# Redesigning a minibinder against a RimJ/RimL family N-acetyltransferase

The target is a RimJ/RimL family protein N-acetyltransferase from Micrococcales.

Target sequence: MTRPTELDVPTLVWHDPSLSPAVSLHRLDLATIDALARGDLAAARVSSGLTLDPHLVADGSRGVWRVRSTQIAEHAAHAPWITRALVLGGDVVGKAGFHGPPEPGTGMVEVGYSVAPERRRQGLGRAALRLMRAVAEHAPDARVLRATVSPGNVASRNLVLSEGLVEVGEQWDDEDGLEIVYEARLG

Starting binder: SKQEQFRREFNRFMRRFRRENPDASDDEILQAGRAFHRWFTRRYGVTNLPILFFRLLLKLFGF

Predicted complex (target, then binder):
């Protein structure tokens, strides 16, 4: 059995056929990210070839894409790691990715994910987390998988615990309040 | 560590910025954060903070 190349970070589509539901994570090019940042869903759909969900340009989401556009412009090596389109059965159902490559010294990679509201409670967040973990386990230099969850987000907390991440600490943020840090060792 | 110092000082700076600029656009918020990041890296001679910087920026936009 050949080793799947769909788990190599630079690969345009991350995919693990053993997962159920069988989601994939599709890299978005800079033209697509810039279109999403300006709220131009039609241009983003053309440049990506994906039927991108309207929630990707809703409140707050455009700022995310503007940050990602800036990140890629300043650090091209971050591009394979950051936010991708989450796809199931040809439908874009969310977004997920890492905040960047492994941190020097610690090897920590942190995940972020968001499932479209009408697609939640169908195991898609778990499938995205499992796929990202498989990618991180395949990556050189990735040694710790991290997710940070607010206490009020019970669904995400239950999800990360069910996938074997353990609480390792807390972070206090004057604006966001308490956040709980969950980690799993990789390898 | 410089990462913890950056997180604390970035959050303090951005809180002040938003209080003083309650109508700031997303682009203005982004540019203020970038200006602080450039200042901090020059001031302390560090180059290993871009991942943390972008994580903190994303939090300002709810991601």
């Amino acid at each position: 059995m050949t080793r799947p190349t769909e788990l190599d970070v630079p690969t345009l589509v991350w995919h693990d056929p053993s997962l159920s539901p069988a989601v994939s994570l599709h890299r978005l090019d800079l033209a697509t990210i810039d279109a999403l940042a300006r709220g131009d869903l039609a241009a983003a759909r053309v440049s990506s070839g994906l039927t991108l969900d309207p929630h990707l340009v809703a409140d707050g989401s455009r700022g995310v894409w503007r940050v990602r556009s800036t990140q890629i412009a300043e650090h091209a090596a971050h591009a394979p790691w950051i936010t991708r389109a989450l796809v199931l059965g040809g439908d874009v159902v969310g977004k997920a990715g890492f905040h960047g490559p492994p941190e020097p010294g610690t090897g920590m990679v942190e995940v972020g994910y968001s499932v479209a509201p009408e697609r939640r409670r169908q195991g898609l967040g778990r499938a995205a987390l499992r796929l990202m973990r498989a990618v991180a386990e395949h990556a050189p230099d990735a040694r710790v998988l991290r997710a940070t969850v607010s206490p009020g987000n019970v669904a995400s907390r239950n999800l990360v615990l069910s996938e074997g991440l353990v609480e390792v600490g807390e972070q206090w943020d004057d604006e966001d309040g308490l956040e709980i840090v969950y980690e799993a060792r990789l390898g | 560590s410089k990462q913890e110092q950056f997180r604390r000082e970035f959050n303090r700076f951005m809180r002040r910025f938003r209080r003083e600029n309650p109508d700031a656009s997303d682009d203005e918020i982004l540019q203020a954060g970038r200006a602080f990041h450039r200042w901090f890296t020059r001031r302390y001679g560090v180059t290993n903070l871009p991942i943390l910087f972008f994580r903190l920026l994303l939090k300002l936009f709810g991601f």

Every structure and binding outcome here comes from computer prediction, and none is measured.

## Helix 3, the binder's tip and other sites

Round 1. Once p.Phe54Asn is made, the predicted interaction with the target is undermined. In the starting binder, Phe54 of helix 3 lies against the target's Val67, Thr70, Gln71 and His75. The variant cannot be placed reliably, but a small polar amide probably covers this surface less well than an aromatic ring.

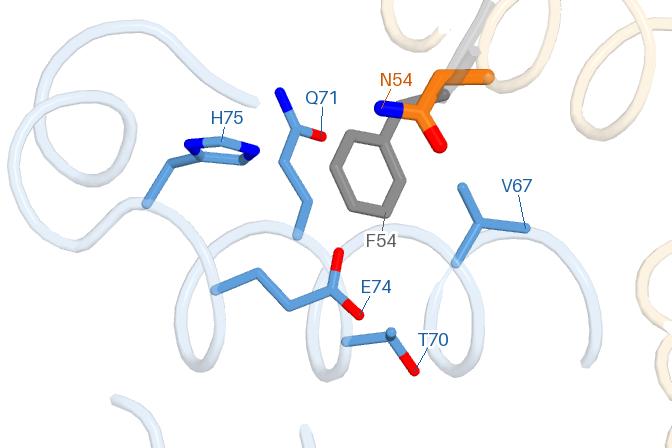
p.Phe54Asn near target Val67, Thr70, Gln71 and His75, with the old side chain gray, the new one orange and target residues blue. Here and below, any dashes link polar atoms that lie close in one sampled model; some don't hold up in repeat predictions, and the text doesn't count them.

Round 2. In silico, the affinity of p.Arg55Tyr + p.Leu60Lys + p.Phe63Arg declines relative to the starting binder, still the current lead. Binder Arg55 has salt bridges to target Glu103 and Glu110, which tyrosine cannot form. Leu60 has no lasting contact, while Phe63, at the binder's tip, nestles against target Val64, Thr83, Lys95, Gly112 and Tyr113. Losing the charge or the ring could hurt, but the variant's pose is uncertain and no substitution can be singled out.

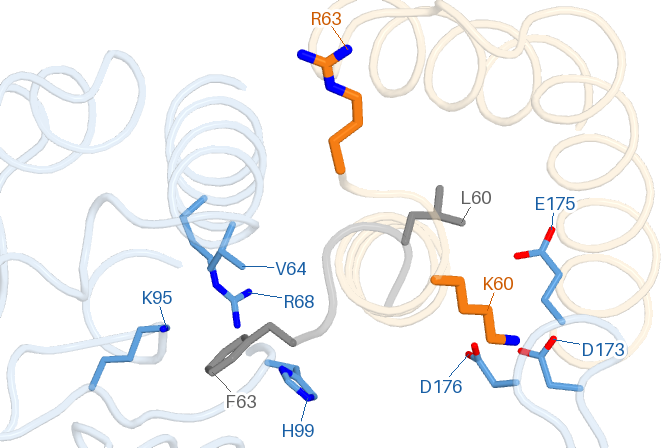
p.Phe63Arg and p.Leu60Lys, overlaid on the earlier pose, with target Val64, Arg68, Lys95 and His99.

Round 3. With p.Asp23Asn, the binder is predicted to bind more tightly, and this variant becomes the current lead. The substitution removes a negative charge from the loop before helix 2. Neither side chain keeps contact with the target, and binder Arg55 even loses its salt bridge to target Glu103, so the contacts leave the gain unexplained.

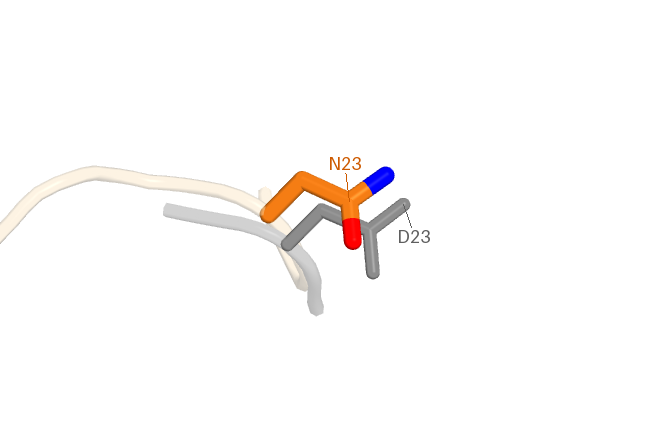
p.Asp23Asn, with no target residue close enough to draw.

Round 4. The modelled grip of p.Arg7Tyr + p.Phe61Tyr + p.Phe63Met loosens, and the variant is dropped. In binder helix 1, Tyr7 hydrogen-bonds to target Gln171, which Arg7 only grazes. Tyr61 keeps target Gly63 but trades Val67 for Gly60 and Val64. Met63 retains much of the phenylalanine's packing and makes a backbone hydrogen bond to target His99. The new bonds bring no net benefit, though any of the substitutions could be responsible.

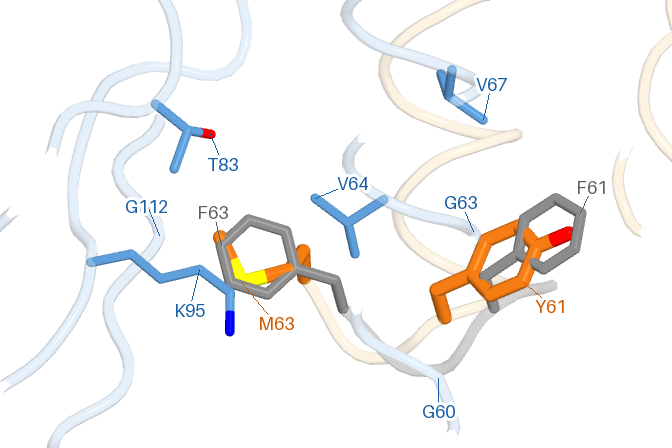
p.Phe63Met and p.Phe61Tyr with target Gly60, Gly63, Val64, Val67 and Lys95.

## Facing the target helix around Arg66 and Thr70

Round 5. Once p.Leu30Asn is made, the predicted interaction is severely undermined, so the current lead stays. Leu30, in binder helix 2, rests on target Arg66. Asn30 keeps that contact and adds a hydrogen bond to Thr70. Burying an amide means stripping away its water, and the new bond probably does not make up for the lost nonpolar surface.

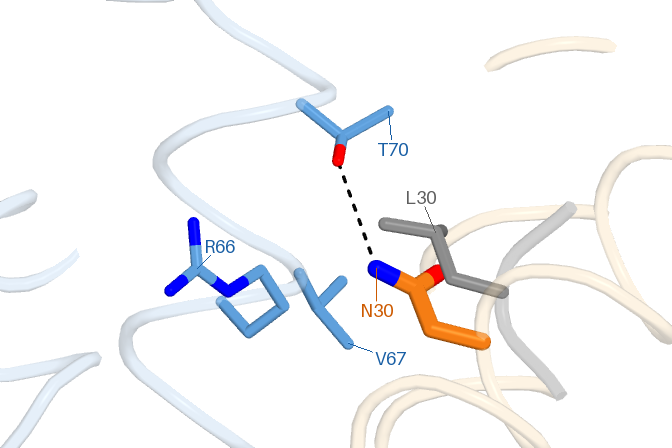
p.Leu30Asn beside target Arg66, Val67 and Thr70.

Round 6. In silico, p.Phe54Asn, now tried on the Asn23 lead, again lowers affinity and is discarded. Where the ring covers target Thr70, Gln71 and His75, asparagine only brushes Val67 and Gln71. The binder shifts, and its helix 1 loses contacts with target Asp173 and Asp174 while gaining Trp172. This suggests that the ring helps seat the whole binder.

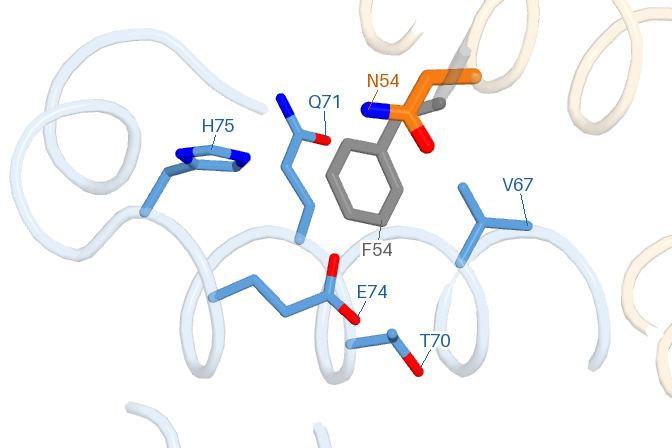
p.Phe54Asn on the Asn23 lead, with target Val67, Thr70, Gln71 and His75.

Round 7. With p.Asp26Asn, the binder is predicted to bind about as tightly as the current lead, which is retained. Asp26, in binder helix 2, skims target Gly63 and Arg66, whereas Asn26 settles against Gly63. The negative charge seems dispensable here.

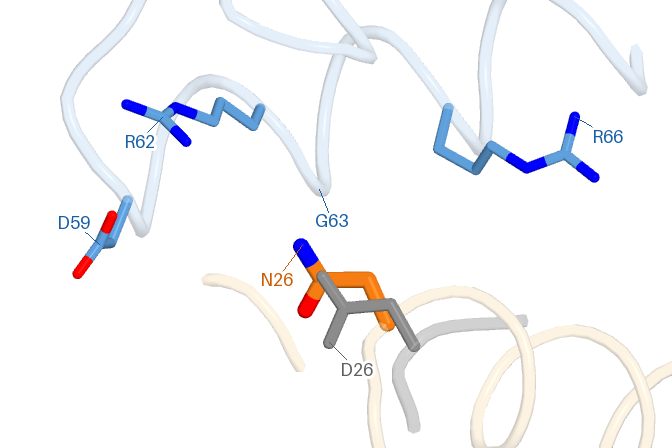
p.Asp26Asn near target Arg62, Gly63 and Arg66.

Round 8. The computed grip of p.Asp26Glu loosens, and Asp26 stays. The longer side chain forms a salt bridge with target Arg66, but binder Arg15 loses its packing and salt bridge with target Asp174. A charge pair gained in one place may be paid for in another.

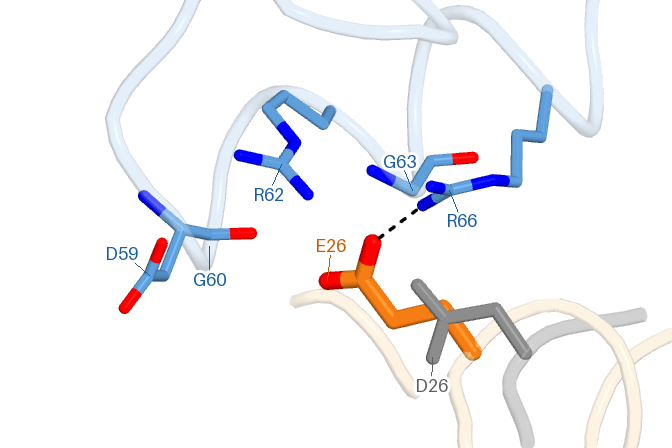
p.Asp26Glu near target Arg62, Gly63 and Arg66.

Round 9. Once p.Leu58Ala is made, the predicted interaction is strengthened, giving a new lead. Leu58, in binder helix 3, presses on target Val64, Val67 and Arg68, which alanine only just reaches. Meanwhile, binder Arg15 switches from target Asp174 to Asp173, Arg19 pairs with target Glu175, and Arg7 meets target Gln171. Removing bulk may let the binder settle more comfortably, even at the expense of local packing.

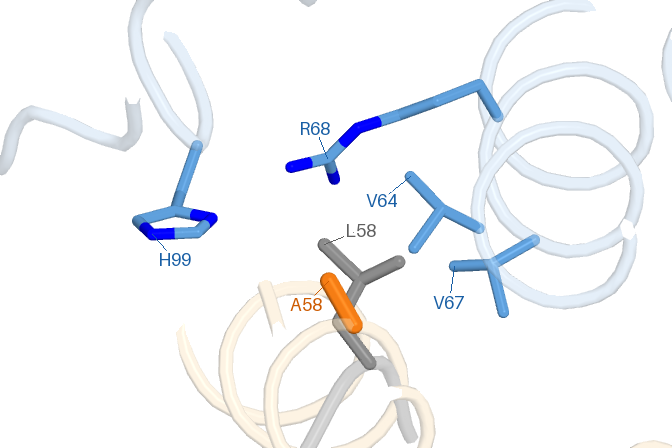
p.Leu58Ala facing target Val64, Val67, Arg68 and His99.

Round 10. In silico, the affinity of p.Phe54Trp is on par with the current lead, which keeps phenylalanine. The larger ring extends the contact to target Val67 and Glu74, but binder Pro50 loses target His75 and Ile51 loses target Glu103. These changes may cancel out. Taken with the asparagine results, this points to a preference for an aromatic side chain.

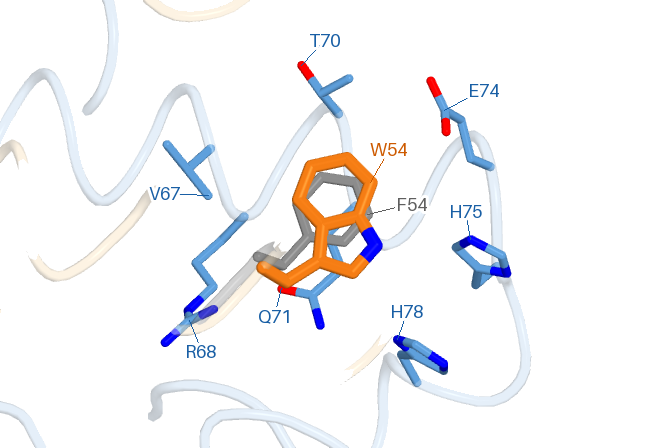
p.Phe54Trp against target Val67, Thr70, Gln71, Glu74 and His75.

Round 11. With p.Leu30Asn on the Ala58 lead, the binder is predicted to bind far less tightly, and leucine stays. Leu30 now spans target Arg66 and Thr70, whereas Asn30 holds no lasting contact. The pose moves, breaking the salt bridges from binder Arg15 and Arg19 to target Asp173 and Glu175. The penalty thus recurs in a different background.

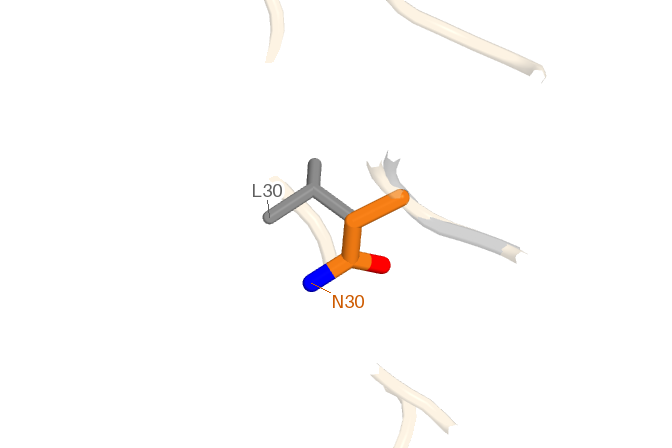
p.Leu30Asn, with the old binder overlaid on the new pose and no target residue close enough to draw.

## Helix 2 and the target's acidic surfaces

Round 12. The modelled grip of p.His37Tyr tightens, and the variant becomes the current lead. Neither residue at this helix 2 position stays in touch with the target, and binder Arg19 loses its salt bridge to target Glu175. The contacts do not account for the gain, though an effect on the binder's own fold is conceivable.

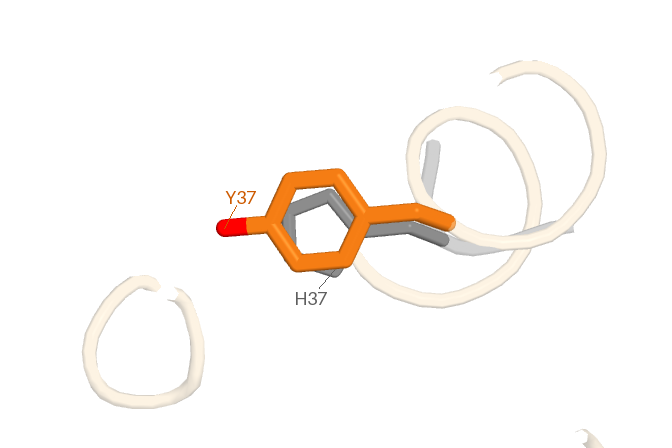
p.His37Tyr, with no target residue close enough to draw.

Round 13. Once p.Lys59Ile is made, the predicted interaction is greatly undermined, so lysine is kept. Lys59, in binder helix 3, makes only glancing contact with target Glu179, and Ile59 is similarly marginal at Glu110 and Glu179. So small a contact change hardly explains the loss. Plausibly, these acidic residues favor a nearby positive charge even without a steady salt bridge.

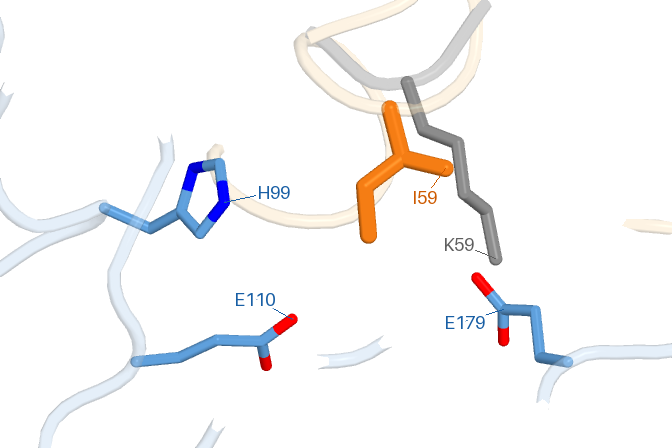
p.Lys59Ile near target His99, Glu110 and Glu179.

Round 14. In silico, the affinity of p.Leu30Asp falls far below that of the current lead, and the variant is set aside. Binder Asp30 still touches target Arg66 but gives up Thr70, and no salt bridge appears. As with asparagine, a short polar side chain seems a poor replacement for leucine, even beside an opposite charge.

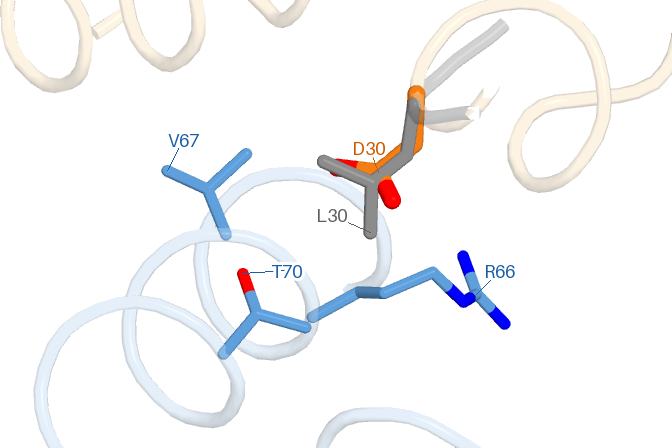
p.Leu30Asp beside target Arg66, Val67 and Thr70.

Round 15. With p.Gln3Arg + p.Phe13Tyr + p.Arg34Met, the binder is predicted to bind more tightly, and all three are carried forward. In binder helix 1, Arg3 turns a faint contact with target Glu103 into a salt bridge, while position 13 remains out of contact. In helix 2, Met34 keeps target Thr70 and replaces arginine's salt bridge to Glu74 with packing. Binder Phe54 also reaches Glu74. The credit belongs to the combination, since none is tested alone.

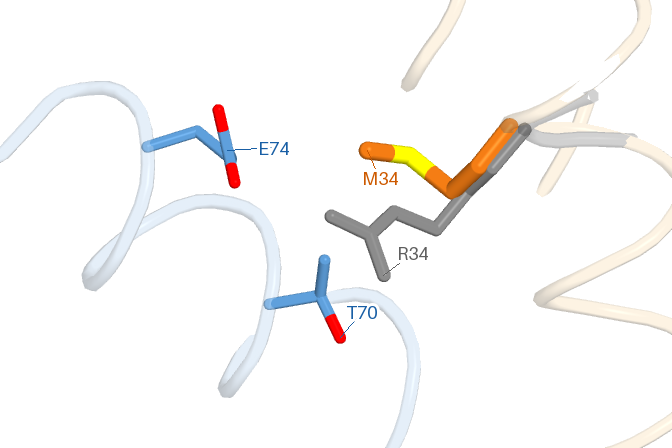
p.Arg34Met against target Thr70 and Glu74.

Round 16. The computed grip of p.Met34Leu neither tightens nor loosens appreciably, so methionine stays. Binder Leu34 keeps target Thr70 but loses Glu74, while binder Leu52 picks up target Trp172. Either nonpolar side chain appears adequate here.

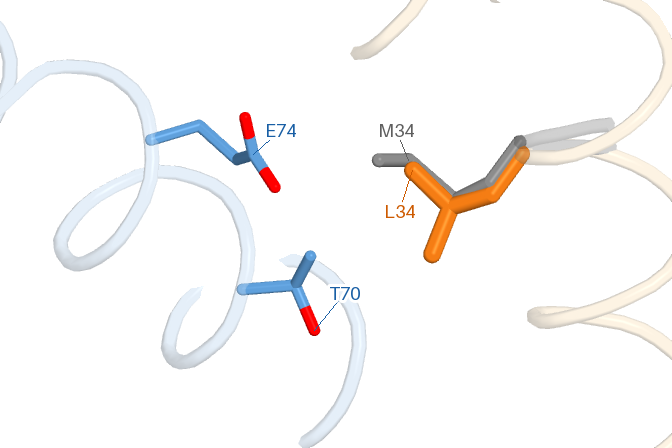
p.Met34Leu beside target Thr70 and Glu74.

## The complete interface

The best design is the round 15 variant, p.Gln3Arg + p.Phe13Tyr + p.Asp23Asn + p.Arg34Met + p.His37Tyr + p.Leu58Ala. It is predicted to bind far better than the starting binder, with a confidently modelled interface.

Final binder: SKREQFRREFNRYMRRFRRENPNASDDEILQAGMAFYRWFTRRYGVTNLPILFFRLLAKLFGF

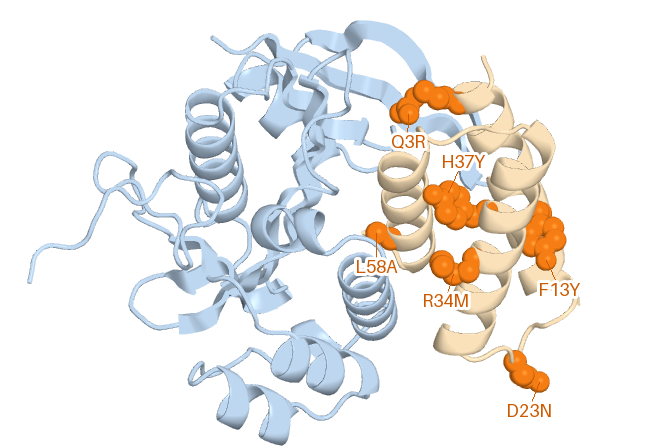
The final complex, with the target pale blue, the binder pale orange and side chains that differ from the start as orange spheres.

The predictions favor nonpolar side chains along the target's helical surface from Gly63 to His75: leucine at binder position 30, phenylalanine or tryptophan at 54, and methionine or leucine at 34. At 58, small alanine is preferred to leucine. Binder Phe61 lies on target Gly63 and Val67, and Phe63 fits among target Val64, Lys95, His99 and Gly112. Both rings are worth keeping, although they are changed only alongside other residues.

Around this patch, the models favor positive charges facing the target's acidic residues. Binder Arg3 pairs with target Glu103, Arg15 with Glu175, Arg38 with Glu74, and Arg55 with Glu110 and Glu179. Lys59, also beside target Glu179, is the only one of these with a test of its own. Asn23 and Tyr37 are favored too, for reasons the contacts do not reveal.

The predictions argue most strongly against asparagine or aspartate at binder position 30 and isoleucine at 59, and also against asparagine at 54 and glutamate at 26. On this target, an added hydrogen bond or salt bridge does not by itself mean tighter predicted binding.